The target is a STAS/SEC14 domain-containing protein from Hymenobacter, possibly a single domain of it: MSVAPLLPIYFENGAGRILENASGRYLYLKWSANERDTETFRALLNHVARALVRHKWSKVLAIQQVMQPLNEEELNWMLQEWLPHAMHEAGYRHGAIVLPHQVDARLTTSQLTNKAQQQAMNYQTFEEETEAATWLMHQPD

The starting design is a helical minibinder of 88 residues: NSERLRRLIALLFQVYREQIEATNLTVEDYRDMFRRARGDSGYESEEEREAAEQRYIQQQLADQERQKRRIFRQFEEMLEAILEQYDD

A model of the two together, with the target as the first chain:
Amino acid sequence: MSVAPLLPIYFENGAGRILENASGRYLYLKWSANERDTETFRALLNHVARALVRHKWSKVLAIQQVMQPLNEEELNWMLQEWLPHAMHEAGYRHGAIVLPHQVDARLTTSQLTNKAQQQAMNYQTFEEETEAATWLMHQPD
Amino acid sequence: NSERLRRLIALLFQVYREQIEATNLTVEDYRDMFRRARGDSGYESEEEREAAEQRYIQQQLADQERQKRRIFRQFEEMLEAILEQYDD
């Protein structure tokens, strides 16, 4: 079940959508099943970072169930550019990920989260959205 | 092919091992985390601070155990999924 049926949409493109959960102080990021290019991928995540900075929020709930696998370029850019920026500028620290169904996508997502912990990012992965949201809300702001 | 299967399984085990290593923090690690965060502490006494610290550590240890169980279940599911792709 989804925890975000009536949240306001902050941004949407072909890669996904970002909703704002003010009561939980987190962004709800739902990835689409679409194939995506680099520009669309980066635009989505840059808007995540901008919203985190504006709100001074540290939490993202990412729904990746139908998401296409991260490719090497996307993984490297997230680790080298996007994540350090979001962590430094907004204090982004806690990410709850609802894992992709595809095995390849699950493996690359796990590679991302493992490498992100080397930067003190707290990612955890889940099979279901409700469990992920519950865990995320229990994390420090 | 069998080489591709072997590589996927090796990657799965590598990912699993790294997840466990990243998750398996110590009491001292959690204590350090608590103390670094208390730069603007609102605690009235050392007793109050120590009680809050112990509650934090116990909560983190319990969360760690739940997290390890999730990681293992996810590992099992991925292993089964990989084997099903090559079971034909």

The site spans the target's helix from Val103 to Gln119 and the nearby stretch from Gln124 to Glu127. The binder's first helix lies against target Leu107, Asn114 and Gln117, while its third reaches target Val103, Arg106, Gln124 and Thr125. All structures and effects on binding come from prediction, and none is measured. Each design is compared with the parent sequence, the best one up to that point. Residues belong to the binder unless assigned to the target.

## Design 1

Leu12→Gln/Glu18→Pro/Met78→Phe alters residues touching target Leu107, Asn114 and Arg106/Leu107, respectively. With these edits, the predicted verdict for binding is impairment. The binder cannot be placed reliably. Proline may distort the first helix and glutamine may weaken a nonpolar contact, but their effects are not separated.

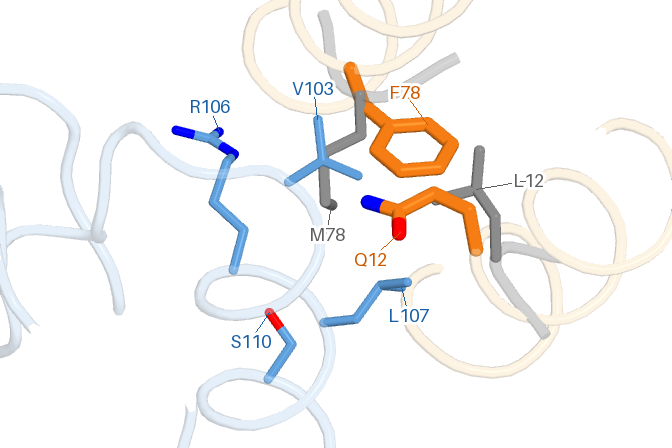
Met78→Phe and Leu12→Gln are shown with old side chains in gray, new ones in orange, and target Val103, Arg106, Leu107 and Ser110 in blue. The close-ups each come from a single predicted structure, whose polar contacts are dashed; a bond that most other predictions lack is treated as absent in the text.

## Design 2

Gln74→Lys replaces a third-helix residue that touches target Leu99 and hydrogen-bonds to the backbone and side chain of target Thr125. Predicted binding is impaired, and the binder's position becomes uncertain. Lysine probably cannot reproduce the bonding of an amide, which both donates and accepts hydrogen bonds.

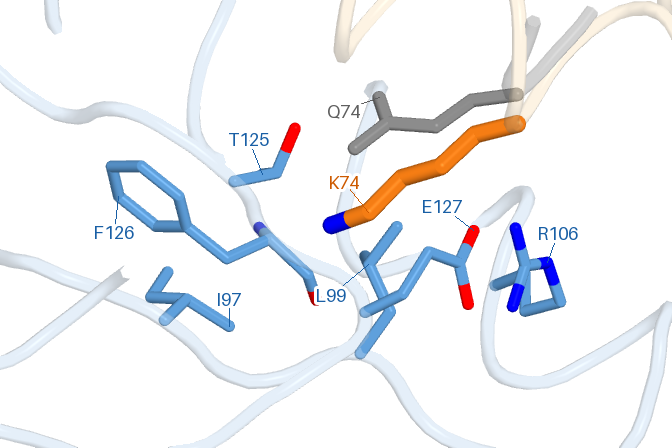
Gln74→Lys is overlaid on the parent pose near target Leu99, Arg106 and Thr125.

## Design 3

Arg4→Glu reverses a first-helix charge with no consistent target contact. Binding is expected to stay level with the parent sequence, which is retained. Glutamate also makes no lasting contact, which probably explains the tolerance.

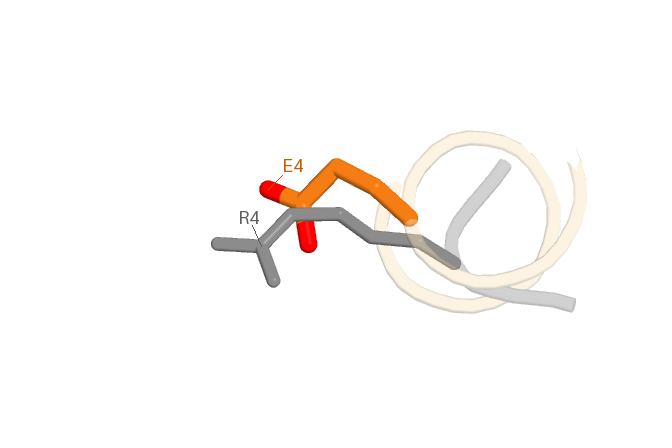
Arg4→Glu is shown with no target residue close enough to draw.

## Design 4

Ala22→Tyr enlarges a first-helix residue resting against target Gln117. The variant's predicted affinity is maintained, and the edit is not kept. Tyrosine touches target Asn114, Gln117 and Gln118 and hydrogen-bonds to the last, so there is room for a ring, but the added contacts bring no evident benefit.

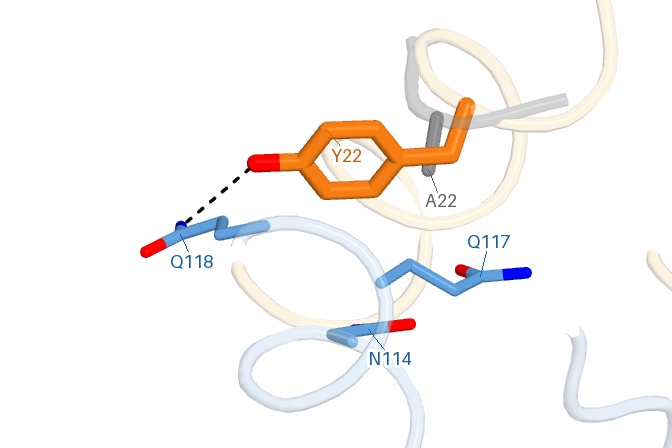
Ala22→Tyr is shown with target Asn114, Gln117 and Gln118.

## Design 5

Gln19→Leu removes a first-helix amide lying against target Asn114. The prediction places it below the parent sequence, without a dependable binding arrangement. Leucine may be poorly suited to this polar part of the target helix.

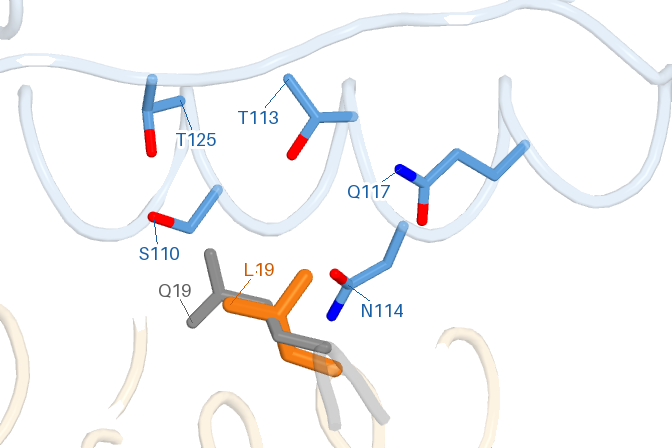
Gln19→Leu is shown with target Ser110, Thr113, Asn114 and Gln117.

## Design 6

Gln67→Glu adds a charge to a third-helix residue hydrogen-bonded to target Gln124. The computed verdict is no change, and the edit is set aside. The binder shifts, and both Glu67 and Arg70 disengage from target Gln124. New contacts may compensate, including Leu8 against target Asp104 and a salt bridge from Glu18 to target Lys115.

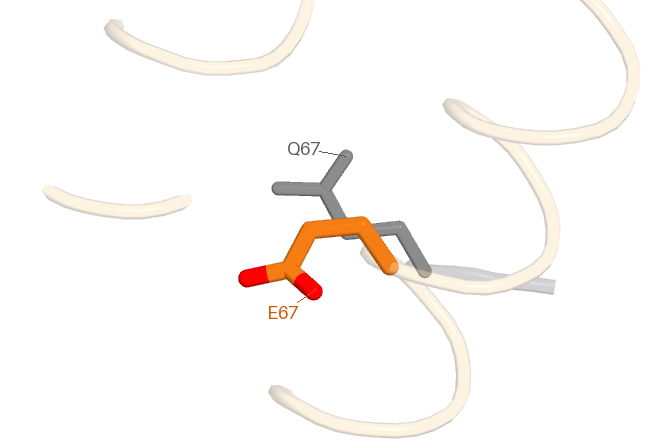
Gln67→Glu is shown with the parent overlaid on the variant's pose and no target residue in range.

## Design 7

Val15→Asn/Asp63→Leu/Ile82→Leu combines edits in the first and third helices. Val15 hydrogen-bonds through its backbone to target Asn114, Asp63 grazes target Gln124 and Trp135, and Ile82 contacts target Val103. Modelled binding is impaired, and no reliable complex emerges. Asparagine's low helix propensity or the loss of the carboxylate could contribute.

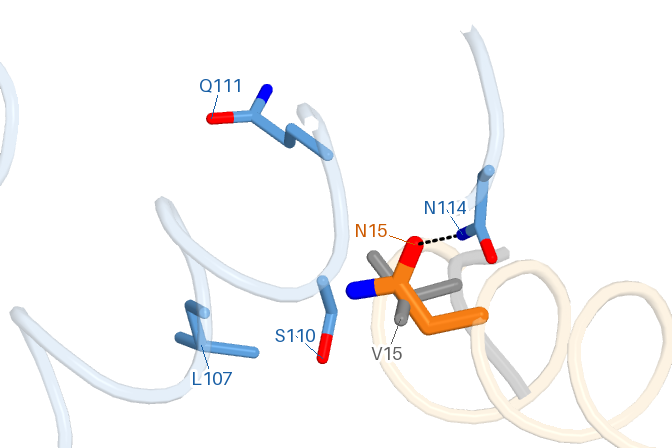
Val15→Asn is shown with target Leu107, Ser110, Gln111 and Asn114.

## Design 8

Phe72→Glu replaces a third-helix ring that makes no persistent target contact. Binding is expected to increase, and this becomes the parent sequence. Glu72 also stays clear of the target, while Asp63 gains a hydrogen bond to target Trp135. The effect is presumably indirect, as the contacts at position 72 do not explain it.

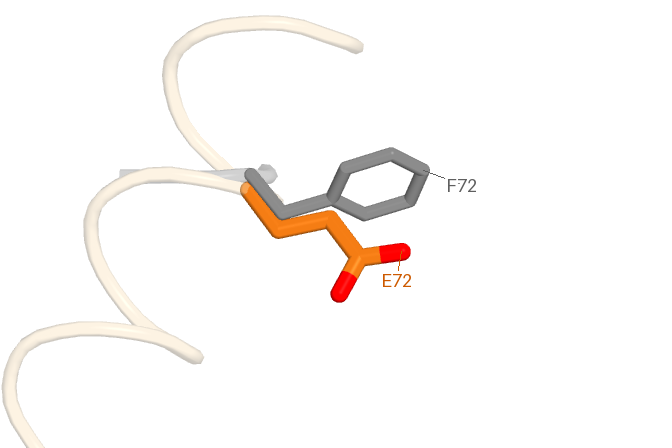
Phe72→Glu is shown with no target residue close enough to draw.

## Design 9

Ala22→Asn changes a residue that now only brushes target Gln117. Predicted affinity increases, and the edit is carried forward. Asparagine hydrogen-bonds to target Gln117 and to the backbone of target Asn114. Since tyrosine brought no gain in an earlier parent, the placement of these bonds probably matters more than contact area.

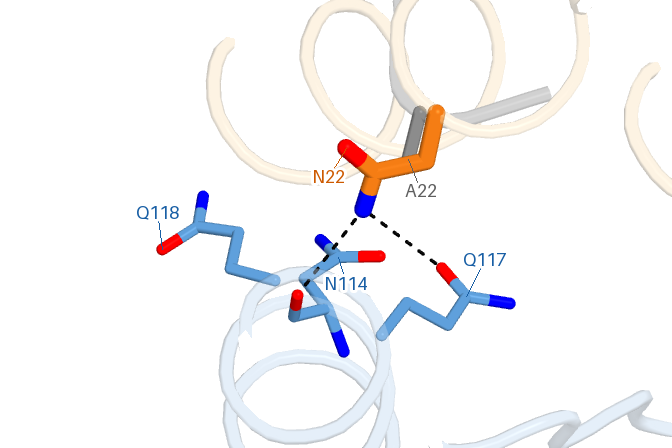
Ala22→Asn is shown with target Asn114, Gln117 and Gln118.

## Design 10

Leu11→Val/Gln60→Arg/Ala81→Leu alters a residue touching target Leu107 and Gln111, one with no stable contact, and one skimming target Val103, respectively. The prediction places it above the parent sequence, and all three edits are kept. Val11 retains only the contact with target Leu107, while Arg60 and Leu81 lightly touch target Gln139 and Val103. These small differences do not account for the gain.

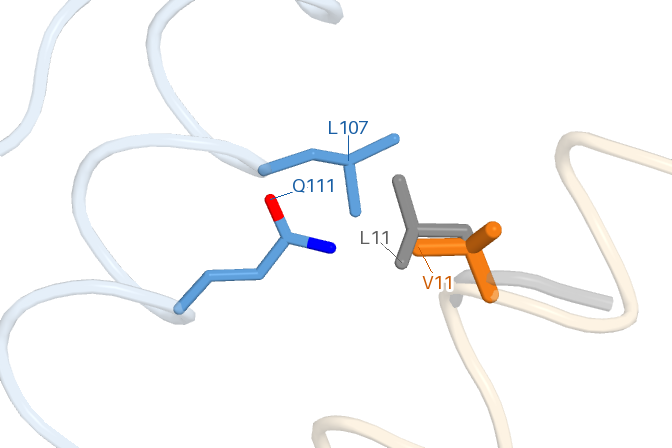
Leu11→Val is shown with target Leu107 and Gln111.

## Design 11

Val11→Arg/Val15→Ser/Gln74→Asp replaces the valines against target Leu107 and Ser110, along with the glutamine bonded to target Thr125. The predicted verdict is severe impairment. The binder shifts, positions 11 and 15 disengage, and Leu12 leaves target Leu107. Asp74 forms a salt bridge with target Arg106, which apparently cannot offset the lost nonpolar contacts and hydrogen bonds.

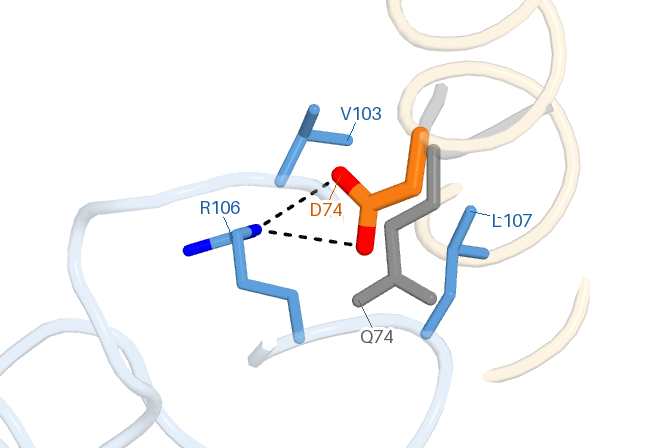
Gln74→Asp is shown near target Val103, Arg106 and Leu107, with the parent overlaid on the variant's pose.

## Design 12

Asp63→Asn neutralizes a residue now hydrogen-bonded to target Gln124 and Trp135. Predicted binding is strongly impaired. Asn63 holds neither partner, and the bonds from Gln67 to target Gln124 and from Glu18 to target Asn114 also disappear. Because the shape hardly changes, the charged carboxylate's strength as a hydrogen-bond acceptor is probably what counts.

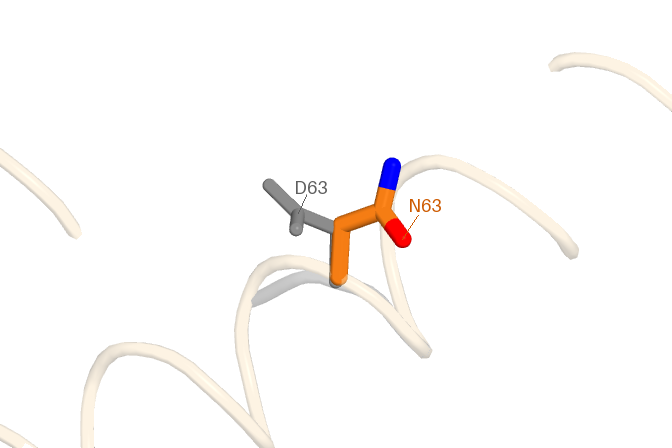
Asp63→Asn is shown with the parent overlaid on the variant's pose and no target residue in range.

## Design 13

Glu18→Leu/Asp63→Glu/Arg70→Ile changes residues hydrogen-bonded to target Asn114, Gln124/Trp135 and Gln124, respectively. Arg70 also lies against target Phe126 and forms a salt bridge with target Glu131. Binding is expected to decrease sharply, and the pose is unresolved. Leucine and isoleucine cannot make the polar bonds, and glutamate may be too long at position 63, though no edit is isolated.

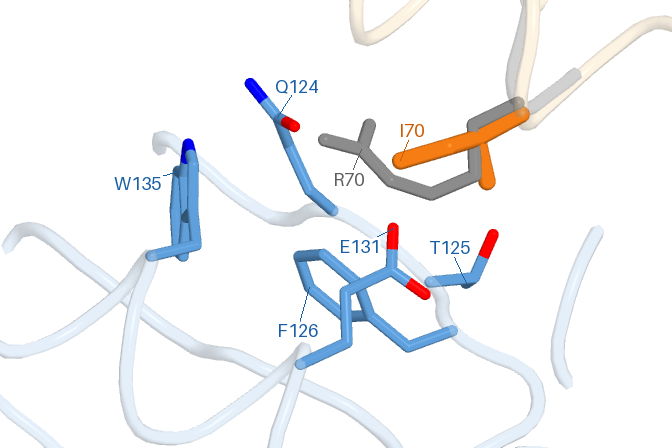
Arg70→Ile is overlaid on the parent pose near target Gln124, Phe126 and Glu131.

## Design 14

Gln19→Asn/Arg70→Ala/Gln85→Ile truncates the same arginine and changes glutamines in marginal contact with the target, Gln19 near Ser110, Asn114 and Thr125, and Gln85 near Val103. Predicted affinity decreases greatly, with no trustworthy placement of the binder. Losing the arginine's salt bridge and ring contact is a plausible cause, although the other edits may contribute.

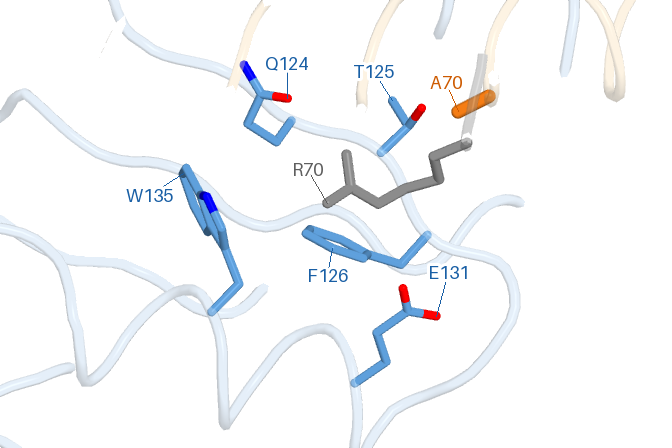
Arg70→Ala is shown with target Gln124, Phe126 and Glu131.

## Design 15

Arg38→Trp/Gln67→Phe/Met78→Glu alters a second-helix residue that makes no regular contact, the glutamine bonded to target Gln124, and the methionine against target Val103, Arg106 and Leu107. The prediction places it far above the parent sequence, which it replaces.

Trp38 lies against target Met87, Arg93 and Ala120 and hydrogen-bonds to the backbone of that methionine. Phe67 meets target Gln124 and the rings of target Phe126 and Trp135, while Glu78 forms a salt bridge with target Arg106. The binder shifts, giving up some hydrogen bonds to target Asn114 and Gln124, but Met33 and Ala37 now engage too. A broader interface, aromatic packing and charge pairing probably contribute, in unknown shares.

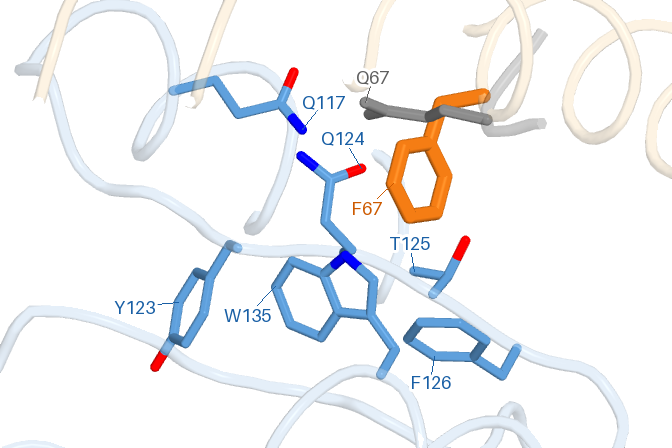
Gln67→Phe is shown with target Gln124, Phe126 and Trp135.

## Design 16

Arg55→Met changes a third-helix residue with no sustained target contact. The computed verdict is no change, so the parent sequence stands. Methionine touches target Pro140, but Arg60 loses a hydrogen bond to the backbone of target Ala120, and the two effects may cancel.

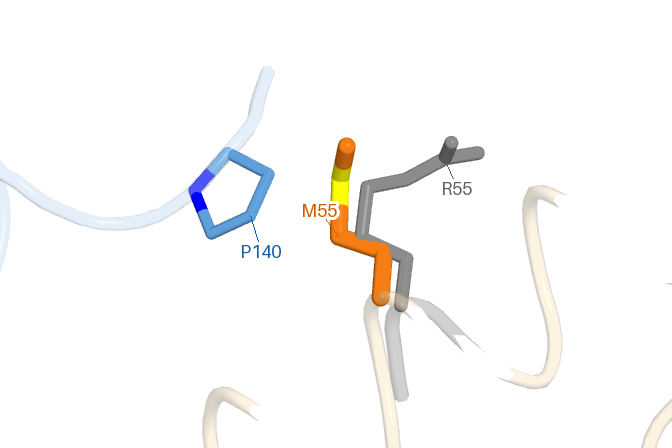
Arg55→Met is shown with target Pro140.

## Design 17

Val15→Pro changes the first-helix residue whose backbone bonds to target Asn114. Modelled binding is severely impaired, and the binder has no well-defined position. Proline lacks a backbone amide hydrogen and probably bends the helix where it meets the target.

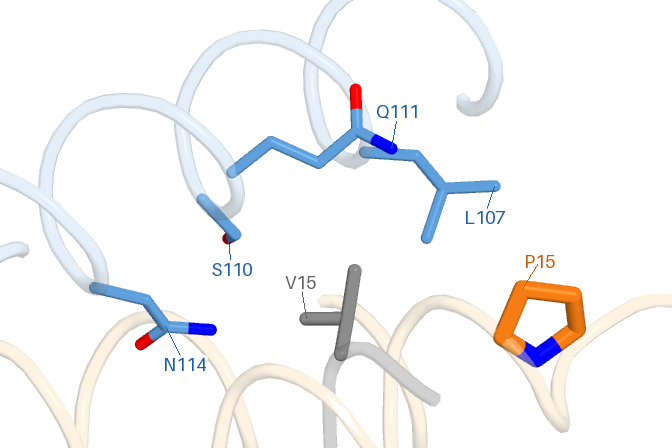
Val15→Pro is overlaid on the parent pose near target Leu107, Ser110, Gln111 and Asn114.

## What the predictions favor

Design 15 is the best overall, with a confidently modelled interface and predicted binding far above the start. It carries Leu11→Val/Ala22→Asn/Arg38→Trp/Gln60→Arg/Gln67→Phe/Phe72→Glu/Met78→Glu/Ala81→Leu.

Its sequence is: NSERLRRLIAVLFQVYREQIENTNLTVEDYRDMFRRAWGDSGYESEEEREAAEQRYIQQRLADQERFKRRIERQFEEELELILEQYDD

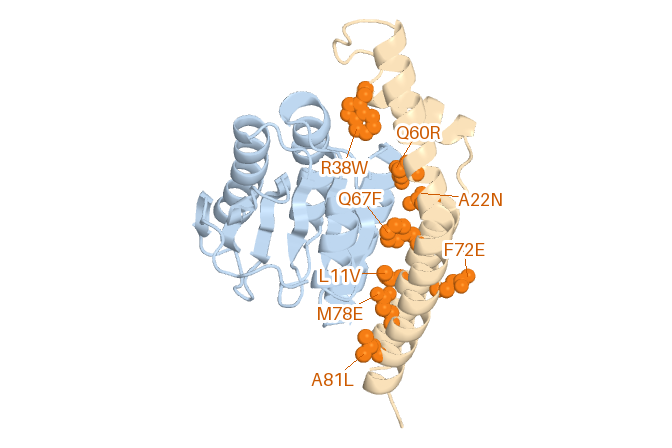
The final complex shows the target in pale blue, the binder in pale orange, and side chains that differ from the start as orange spheres.

Single edits give the clearest guidance. The predictions favor Asp63 to accept a hydrogen bond from target Trp135, Gln74 to bond with target Thr125, and Asn22 to bond with target Asn114 and Gln117. They also prefer glutamine to leucine at position 19, and glutamate to phenylalanine at position 72, away from the interface.

Grouped edits and modelled contacts support the rest less directly. Nonpolar side chains at positions 11, 12, 81 and 82 cover target Leu107 and Val103. Aromatic residues at positions 38 and 67 suit the patches around target Met87 and Phe126/Trp135, and Arg70 and Glu78 complement target Glu131 and Arg106. The changes to avoid are proline within the first helix, neutralizing Asp63, placing a charge at position 74, and removing Arg70 or the nonpolar cover over target Leu107.